Nanobody design against a toxin from Actinomycetes

The starting design is a 124-residue nanobody (VHH) with no reliably predicted way of sitting on its target, a toxin from Actinomycetes. All structures and effects on binding described here are computed, and none has been measured in a laboratory.

Target sequence: MTEPYAIAWTPTAKRALTRLPEKVATAAGEFIYGPLAENPHRVGKALRFELEGLHSARRGDYRVIYRLSDVVTVTAIEHRADVYR

Starting nanobody: QVQLVESGGGLVQPGGSLRLSCAASGFYFRQYAMNWVRQPPGKGLEWVSAITGVELDTYYADSVEGRFTIIRDNDKKMVYLQMTSLKTEDTAVYYCARVHGAFLPERIDRIKPEGQGTQVTVSS

The predicted pose of the binder on its target:
């Protein structure tokens, strides 16, 4: 049984989590501590240019921005429901 | 199977010191913020302290800040509470407790003990 990546949170990401609707925050947590922690290289893609070094994983109404090293560091959670699509 | 086993309690005089230990097993320890909560005689649960799994950020209730220090050892899956300048009001059964995910100070009311606890008695 492979141990999942440990998860770290930046202060900005913690604040984002507290502002999300409860259902979205719950879903994000389940994704982060499940699929993302288990395989962060597969469930997201590396970002380029001014965002180089970060990864993005999109899950319907939200996406998780993270830095990948020996741990997964969540730097932001963006919720699309707040933005006109 | 999740287990949290507290130890290190005892009888101590006011102004004294104790170090509590919590041995954890059965879960991915680093994914959880670890907490100490206590139950004074005849009262409900009171949150005491927390430490996050990776960042190692620490949090304390106002009543214990400056006197208690929470420490974790991720390799040994241990949490400690170093208590100094103990007061009679610190008398309680102390429990460790876990929170999955990001620790959010506004949600400490949901934190429940899972072990038997360890008795701390501060008395002349």
């Amino acid at each position: 049984m492979t141990e999942p990546y440990a998860i770290a949170w930046t202060p900005t990401a913690k604040r984002a989590l507290t502002r999300l609707p409860e259902k979205v925050a719950t879903a994000a947590g389940e994704f982060i501590y499940g699929p993302l922690a288990e395989n962060p290289h597969r469930v997201g893609k590396a970002l380029r240019f001014e965002l180089e070094g970060l990864h993005s994983a999109r899950r319907g109404d939200y996406r998780v921005i993270y830095r990948l090293s020996d741990v997964v560091t969540v730097t932001a959670i963006e919720h699309r429901a707040d933005v006109y699509r | 199977q999740v287990q949290l086993v507290e130890s290190g309690g005892g009888l101590v005089q006011p102004g004294g010191s104790l170090r509590l230990s919590c041995a954890a097993s059965g879960f991915y320890f680093r994914q959880y913020a670890m907490n100490w909560v206590r139950q004074p005689p005849g009262k409900g649960l009171e949150w005491v302290s927390a430490i996050t799994g990776v960042e190692l950020d620490t949090y304390y209730a106002d009543s214990v800040e400056g006197r208690f220090t929470i420490i974790r050892d991720n390799d040994k899956k241990m949490v400690y509470l170093q208590m100094t300048s103990l007061k009679t009001e610190d008398t309680a059964v102390y429990y460790c407790a876990r929170v999955h995910g990001a620790f959010l100070p506004e949600r400490i009311d949901r934190i429940k003990p899972e072990g038997q606890g360890t008795q701390v008695t501060v008395s002349s």

Residues are numbered sequentially along each chain, without an antibody numbering scheme. Target residues are labelled as such, and all others belong to the nanobody. Each mutant is made from and compared with the current lead, the best design up to that point.

Mutant 1. Y59V exchanges a tyrosine for a small branched side chain. Because the starting pose is uncertain, Y59 has no assignable contacts. The mutant is a poorer predicted binder. Its pose is also unresolved, so contacts cannot explain the loss.

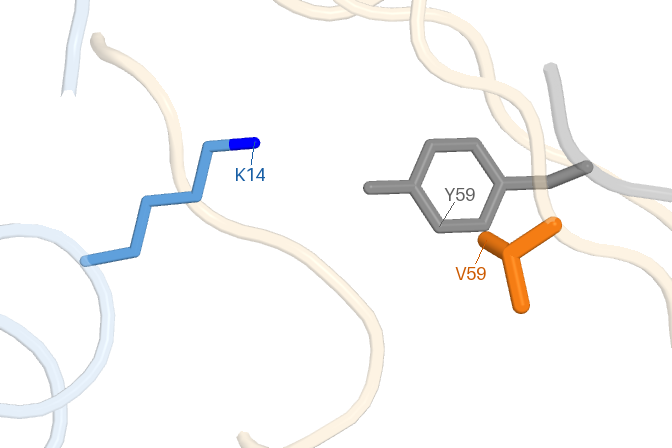
Y59V near target K14, with the old side chain gray, the new one orange and target residues blue, as in all close-ups. Each close-up shows one of several predicted models, with close polar atoms joined by dashes; the text goes by what most predictions agree on, which may be fewer bonds.

Mutant 2. V54L lengthens a hydrophobic side chain that likewise has no known partner. The result is a poorer predicted binder, still without a dependable pose to suggest why. The starting design remains the current lead.

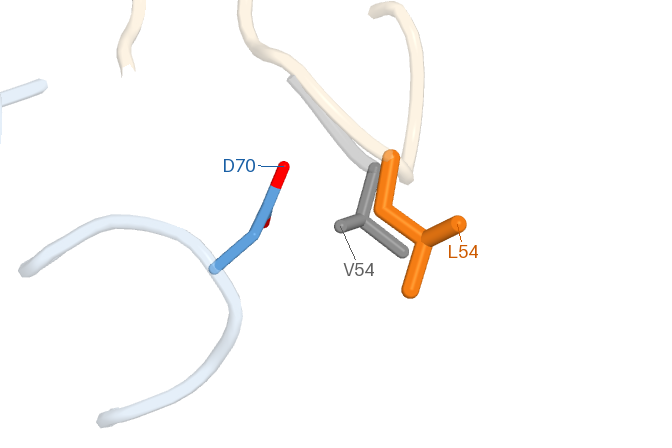
V54L near target D70, with the old binder laid onto the new pose.

Mutant 3. H100R puts a long, positive side chain into CDR3, the third binding loop, where the histidine has no defined contacts. This is a better predicted binder and becomes the current lead. A pose now emerges, with R100 lying against target Y33. Arginine pairs well with aromatic rings, which may give the loop an anchor.

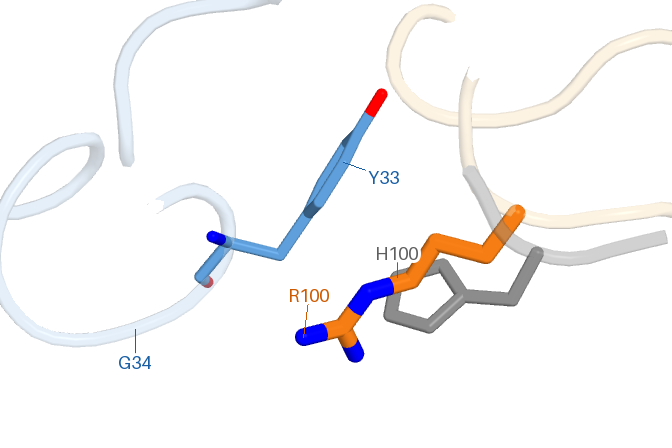
H100R with target Y33 and G34.

Mutant 4. Y28F/F103W/E106K alters two loops. In CDR1, Y28 rests against target E3 and P4, while in CDR3, F103 grazes target K14 and E106 grazes target T18. The combination is a poorer predicted binder. Its placement becomes uncertain, and no single replacement can be blamed.

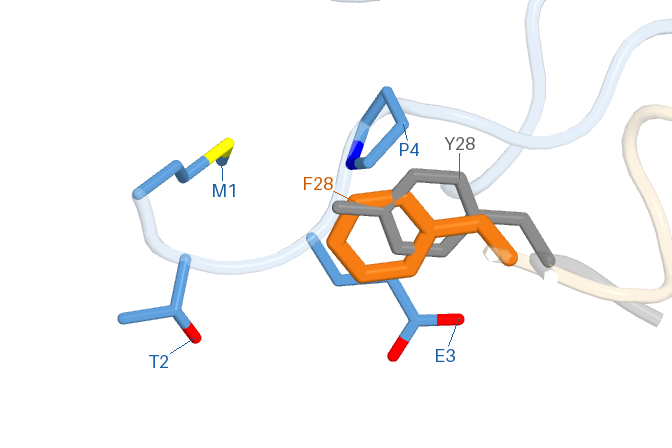
Y28F with target M1, T2, E3 and P4.

Mutant 5. Y28A/E55D/Y59L shortens three interface side chains. Y28 meets target E3 and P4, E55 touches target A8 and hydrogen-bonds to the backbone of target W9, and Y59 hydrogen-bonds to target K14. The mutant is a far poorer predicted binder, with no settled pose. Lost reach and lost hydrogen bonds are plausible causes, though their effects cannot be separated.

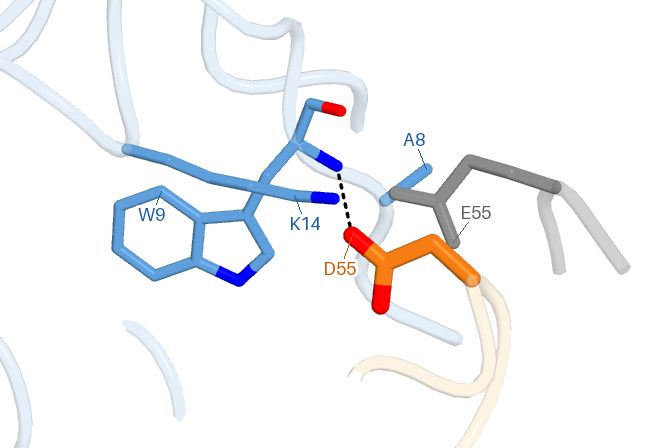
E55D with target A8, W9 and K14.

Mutant 6. G101I adds a branched hydrophobic side chain where glycine only brushes target W9 and Y33. It gives a better predicted binder and joins H100R in the current lead. I101 nestles against target L17 and Y33, probably covering nonpolar surface that glycine leaves open. The R100 backbone gains a hydrogen bond to target Y33, Q31 trades target Y33 for target P4, and F103 takes over from A102 against target W9.

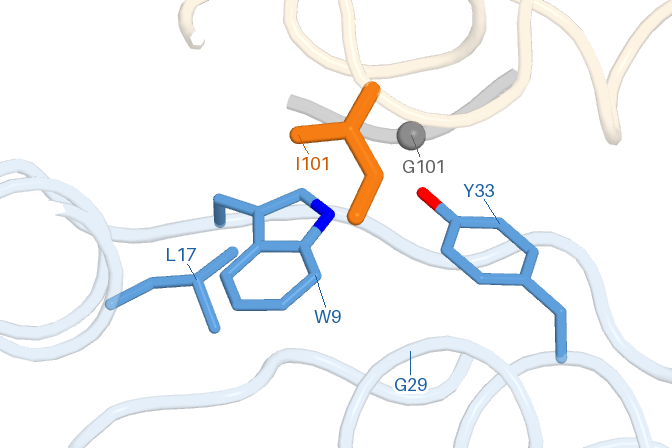
G101I among target W9, L17, G29 and Y33.

Mutant 7. E55V removes an acidic CDR2 side chain that touches target A8, hydrogen-bonds to the backbone of target W9 and now forms a salt bridge with target K14. This replacement alone makes a much poorer predicted binder, and the pose is no longer reliable. Valine's side chain can make neither polar interaction, which suggests that this site depends on glutamate's charge or polarity.

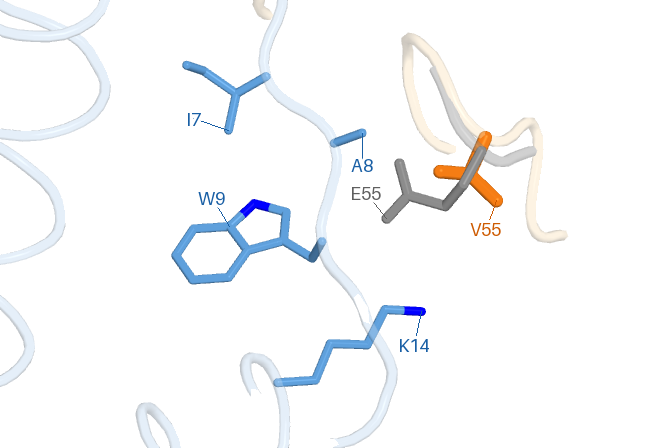
E55V with target I7, A8, W9 and K14.

Mutant 8. R30G strips away a CDR1 side chain that leans on target A6. The mutant is a far poorer predicted binder and cannot be placed with confidence. Losing that contact may matter, as may the extra flexibility that glycine gives a loop.

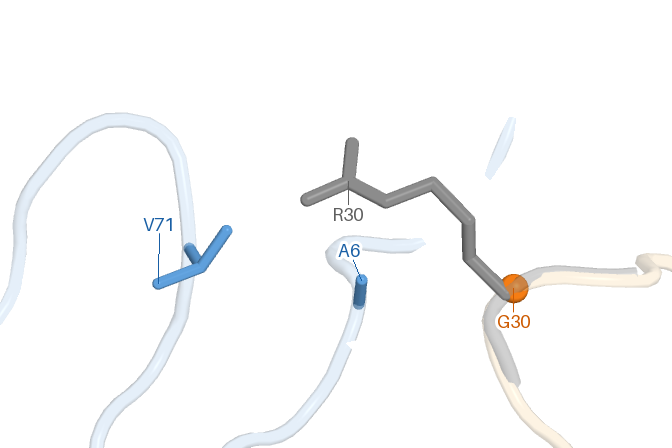
R30G with target A6 and V71.

Mutant 9. F103W/E106K/R107Y reworks CDR3. F103 lies against target W9, K14 and L17, E106 has no consistent partner, and R107 hydrogen-bonds to target T26. The result is a far better predicted binder, and all three replacements enter the current lead. W103 keeps the phenylalanine's contacts and adds a hydrogen bond to the backbone of target K14. K106 reaches target E22 and hydrogen-bonds to target T26, which Y107 only skims, while E55 loses its bond to the backbone of target W9. The indole's hydrogen bond and a positive charge near target E22 may both help. F103W and E106K also appear in mutant 4, but with Y28F and without I101 or Y107, so context seems to matter.

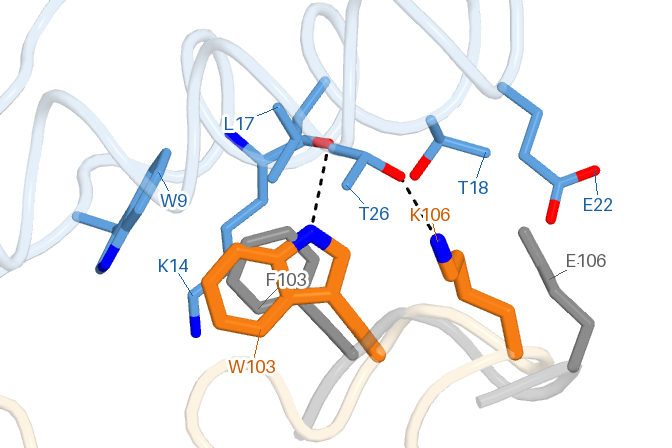
F103W/E106K with target W9, K14, L17, T18, E22 and T26.

Mutant 10. D57N/R100W/I101L changes an aspartate salt-bridged to target K14, the arginine on target Y33 and the isoleucine against target L17 and Y33. Together they make a much poorer predicted binder with no clear pose. The lost charge pair or a disturbed fit around target Y33 could each be responsible.

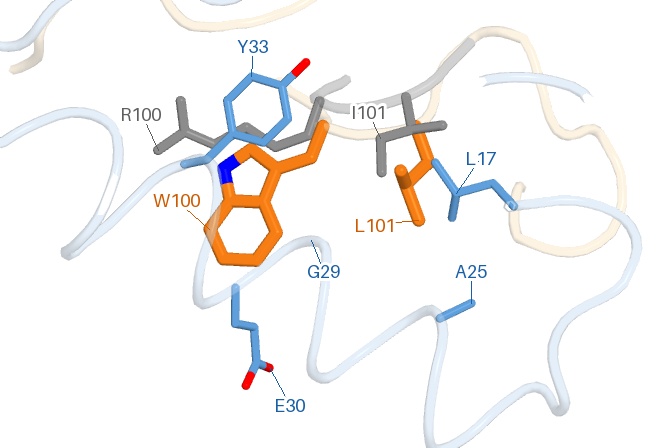
R100W/I101L with target L17, A25, G29, E30 and Y33.

Mutant 11. W103F restores the original residue where tryptophan contacts target W9, K14 and L17 and hydrogen-bonds to the backbone of target K14. The reversion is a poorer predicted binder. F103 touches the same residues plus target T18, and E55 regains its bond to target W9, but the phenyl ring cannot replace the hydrogen bond to target K14. This isolates a benefit of tryptophan, probably from its indole NH or larger ring.

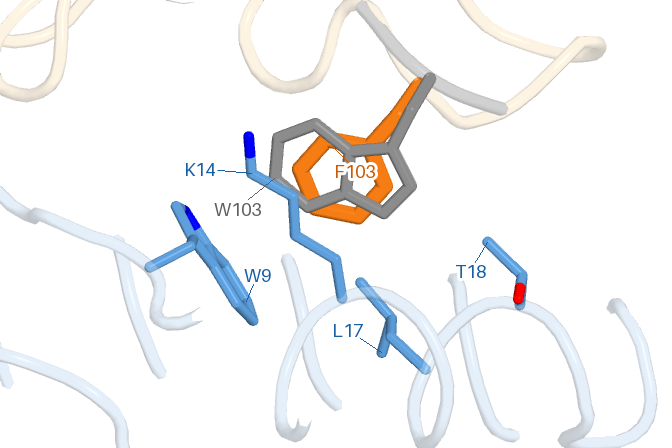
W103F with target W9, K14, L17 and T18.

Mutant 12. Q31L/V54F/W103D involves all three loops. Q31 touches target P4 and hydrogen-bonds to the backbone of target Y5, V54 lies along target A6, I7 and A8, and W103 sits among target W9, K14 and L17. This is a far poorer predicted binder whose position is unresolved. Putting a small charged group in the tryptophan's largely nonpolar site is probably costly, but the other replacements may contribute.

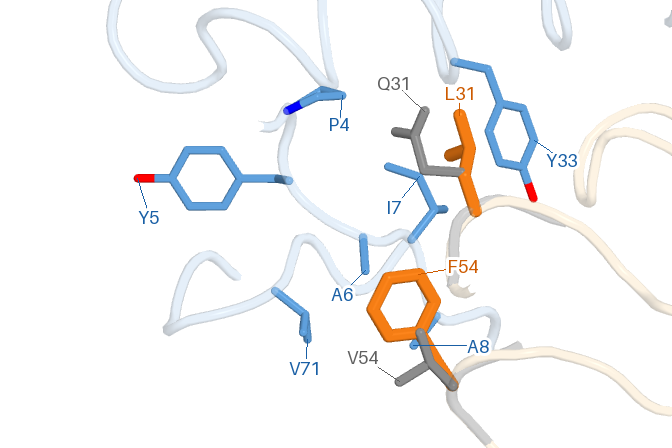
Q31L/V54F with target P4 to A8, Y33 and V71, the mutant laid onto the earlier design's pose.

Mutant 13. R30W/Q31I/E55Q replaces the arginine on target A6, the glutamine at target P4 and Y5, and the glutamate that touches target A8 and pairs with target K14. A much poorer predicted binder results, lacking a trustworthy pose. Isoleucine cannot make a side-chain hydrogen bond, glutamine cannot make a salt bridge, and tryptophan adds rigid bulk, any of which might explain the drop.

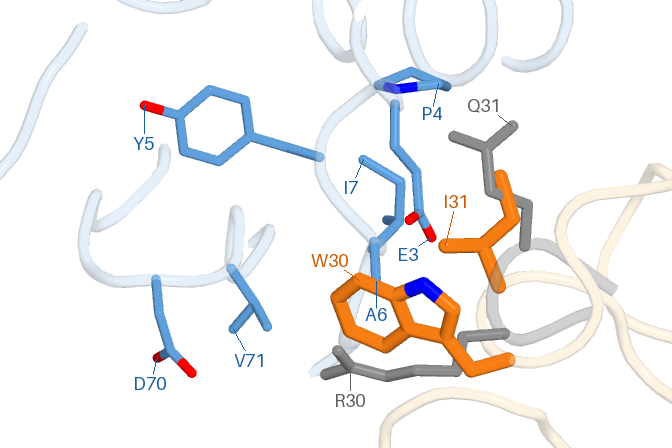
R30W/Q31I with target E3 to I7, D70 and V71, the mutant laid onto the earlier design's pose.

Mutant 14. Y28H/R100E/I101L changes the tyrosine on target E3 and P4, the arginine on target Y33 and the isoleucine on target L17 and Y33. It is a far poorer predicted binder, and its placement is uncertain. A negative charge may suit the aromatic ring badly, although I101L, shared with mutant 10, is also a suspect and Y28H cannot be excluded.

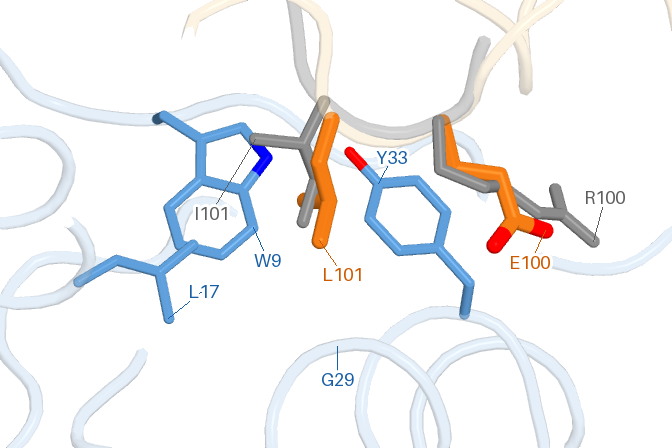
R100E/I101L with target W9, L17, G29 and Y33.

Mutant 15. I101Y puts an aromatic ring where isoleucine meets target L17 and Y33. The mutant is a much poorer predicted binder. Y101 keeps both contacts and reaches target W9, Q31 meets target Y33, and R110 forms a salt bridge with target E22. However, the hydrogen bonds from the R100 backbone to target Y33 and from K106 to target T26 disappear. The larger ring probably displaces CDR3 at a cost that the added contacts do not repay.

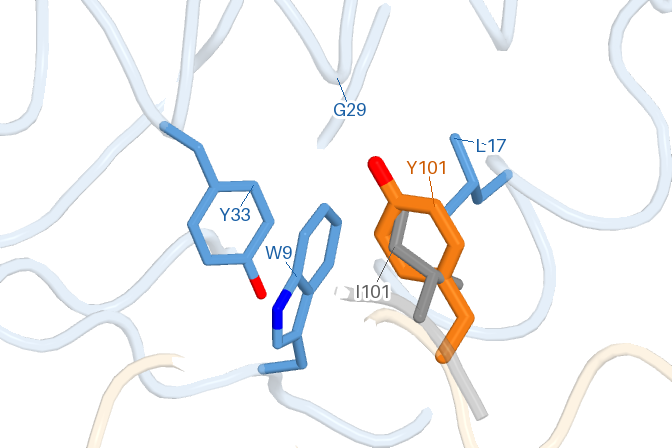
I101Y among target W9, L17, G29 and Y33.

Mutant 16. V54L is now made in a lead with a defined pose, where valine lies along target A6, I7 and A8. It gives a poorer predicted binder. L54 keeps those partners and adds target V71, so the contacts alone do not explain the result. Compact valine may simply fit better beside the target's strand, consistent with mutants 2 and 12.

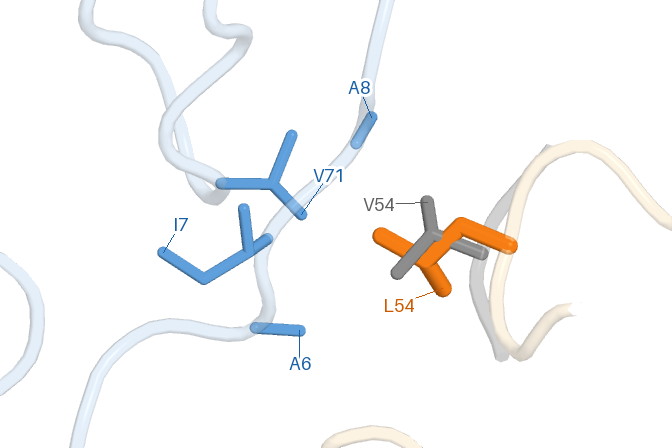
V54L with target A6, I7, A8 and V71.

The best design overall is mutant 9, which carries H100R/G101I/F103W/E106K/R107Y. It is a far better predicted binder than the starting design, and its interface is modelled with confidence.

Final nanobody: QVQLVESGGGLVQPGGSLRLSCAASGFYFRQYAMNWVRQPPGKGLEWVSAITGVELDTYYADSVEGRFTIIRDNDKKMVYLQMTSLKTEDTAVYYCARVRIAWLPKYIDRIKPEGQGTQVTVSS

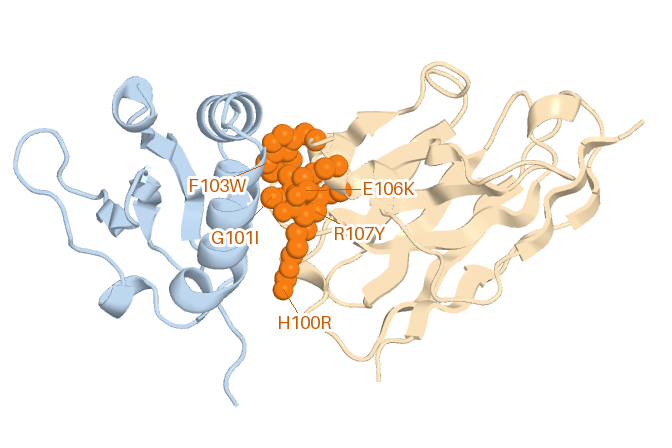
The final complex, with the target pale blue, the nanobody pale orange and side chains that differ from the start as orange spheres.

On the target's helices, the predictions favor a CDR3 that combines close nonpolar contact with hydrogen bonds. That means arginine at 100 against target Y33, a medium-sized branched hydrophobe such as isoleucine at 101 against target L17 and Y33, and tryptophan at 103, touching target W9 and L17 while bonding to the backbone of target K14. L104 covers target L17 and T18, and a positive K106 meets target E22 and T26, though neither is tested alone.

Along the target's N-terminal loop and strand, the predictions favor keeping the original residues: aromatic Y28 on target E3 and P4, long R30 on target A6, polar Q31 bonded to the backbone of target Y5, and compact V54 beside target A6 to A8. Acidic E55 and D57 and the hydroxyl of Y59 surround target K14, with the clearest evidence for E55.

The replacements to avoid, on these predictions, are glycine at 30, larger hydrophobes at 54, a nonpolar residue at 55, tyrosine at 101 and a return to phenylalanine at 103. Touching more of the target does not by itself make a better predicted binder, and fit and polar pairing appear to matter more.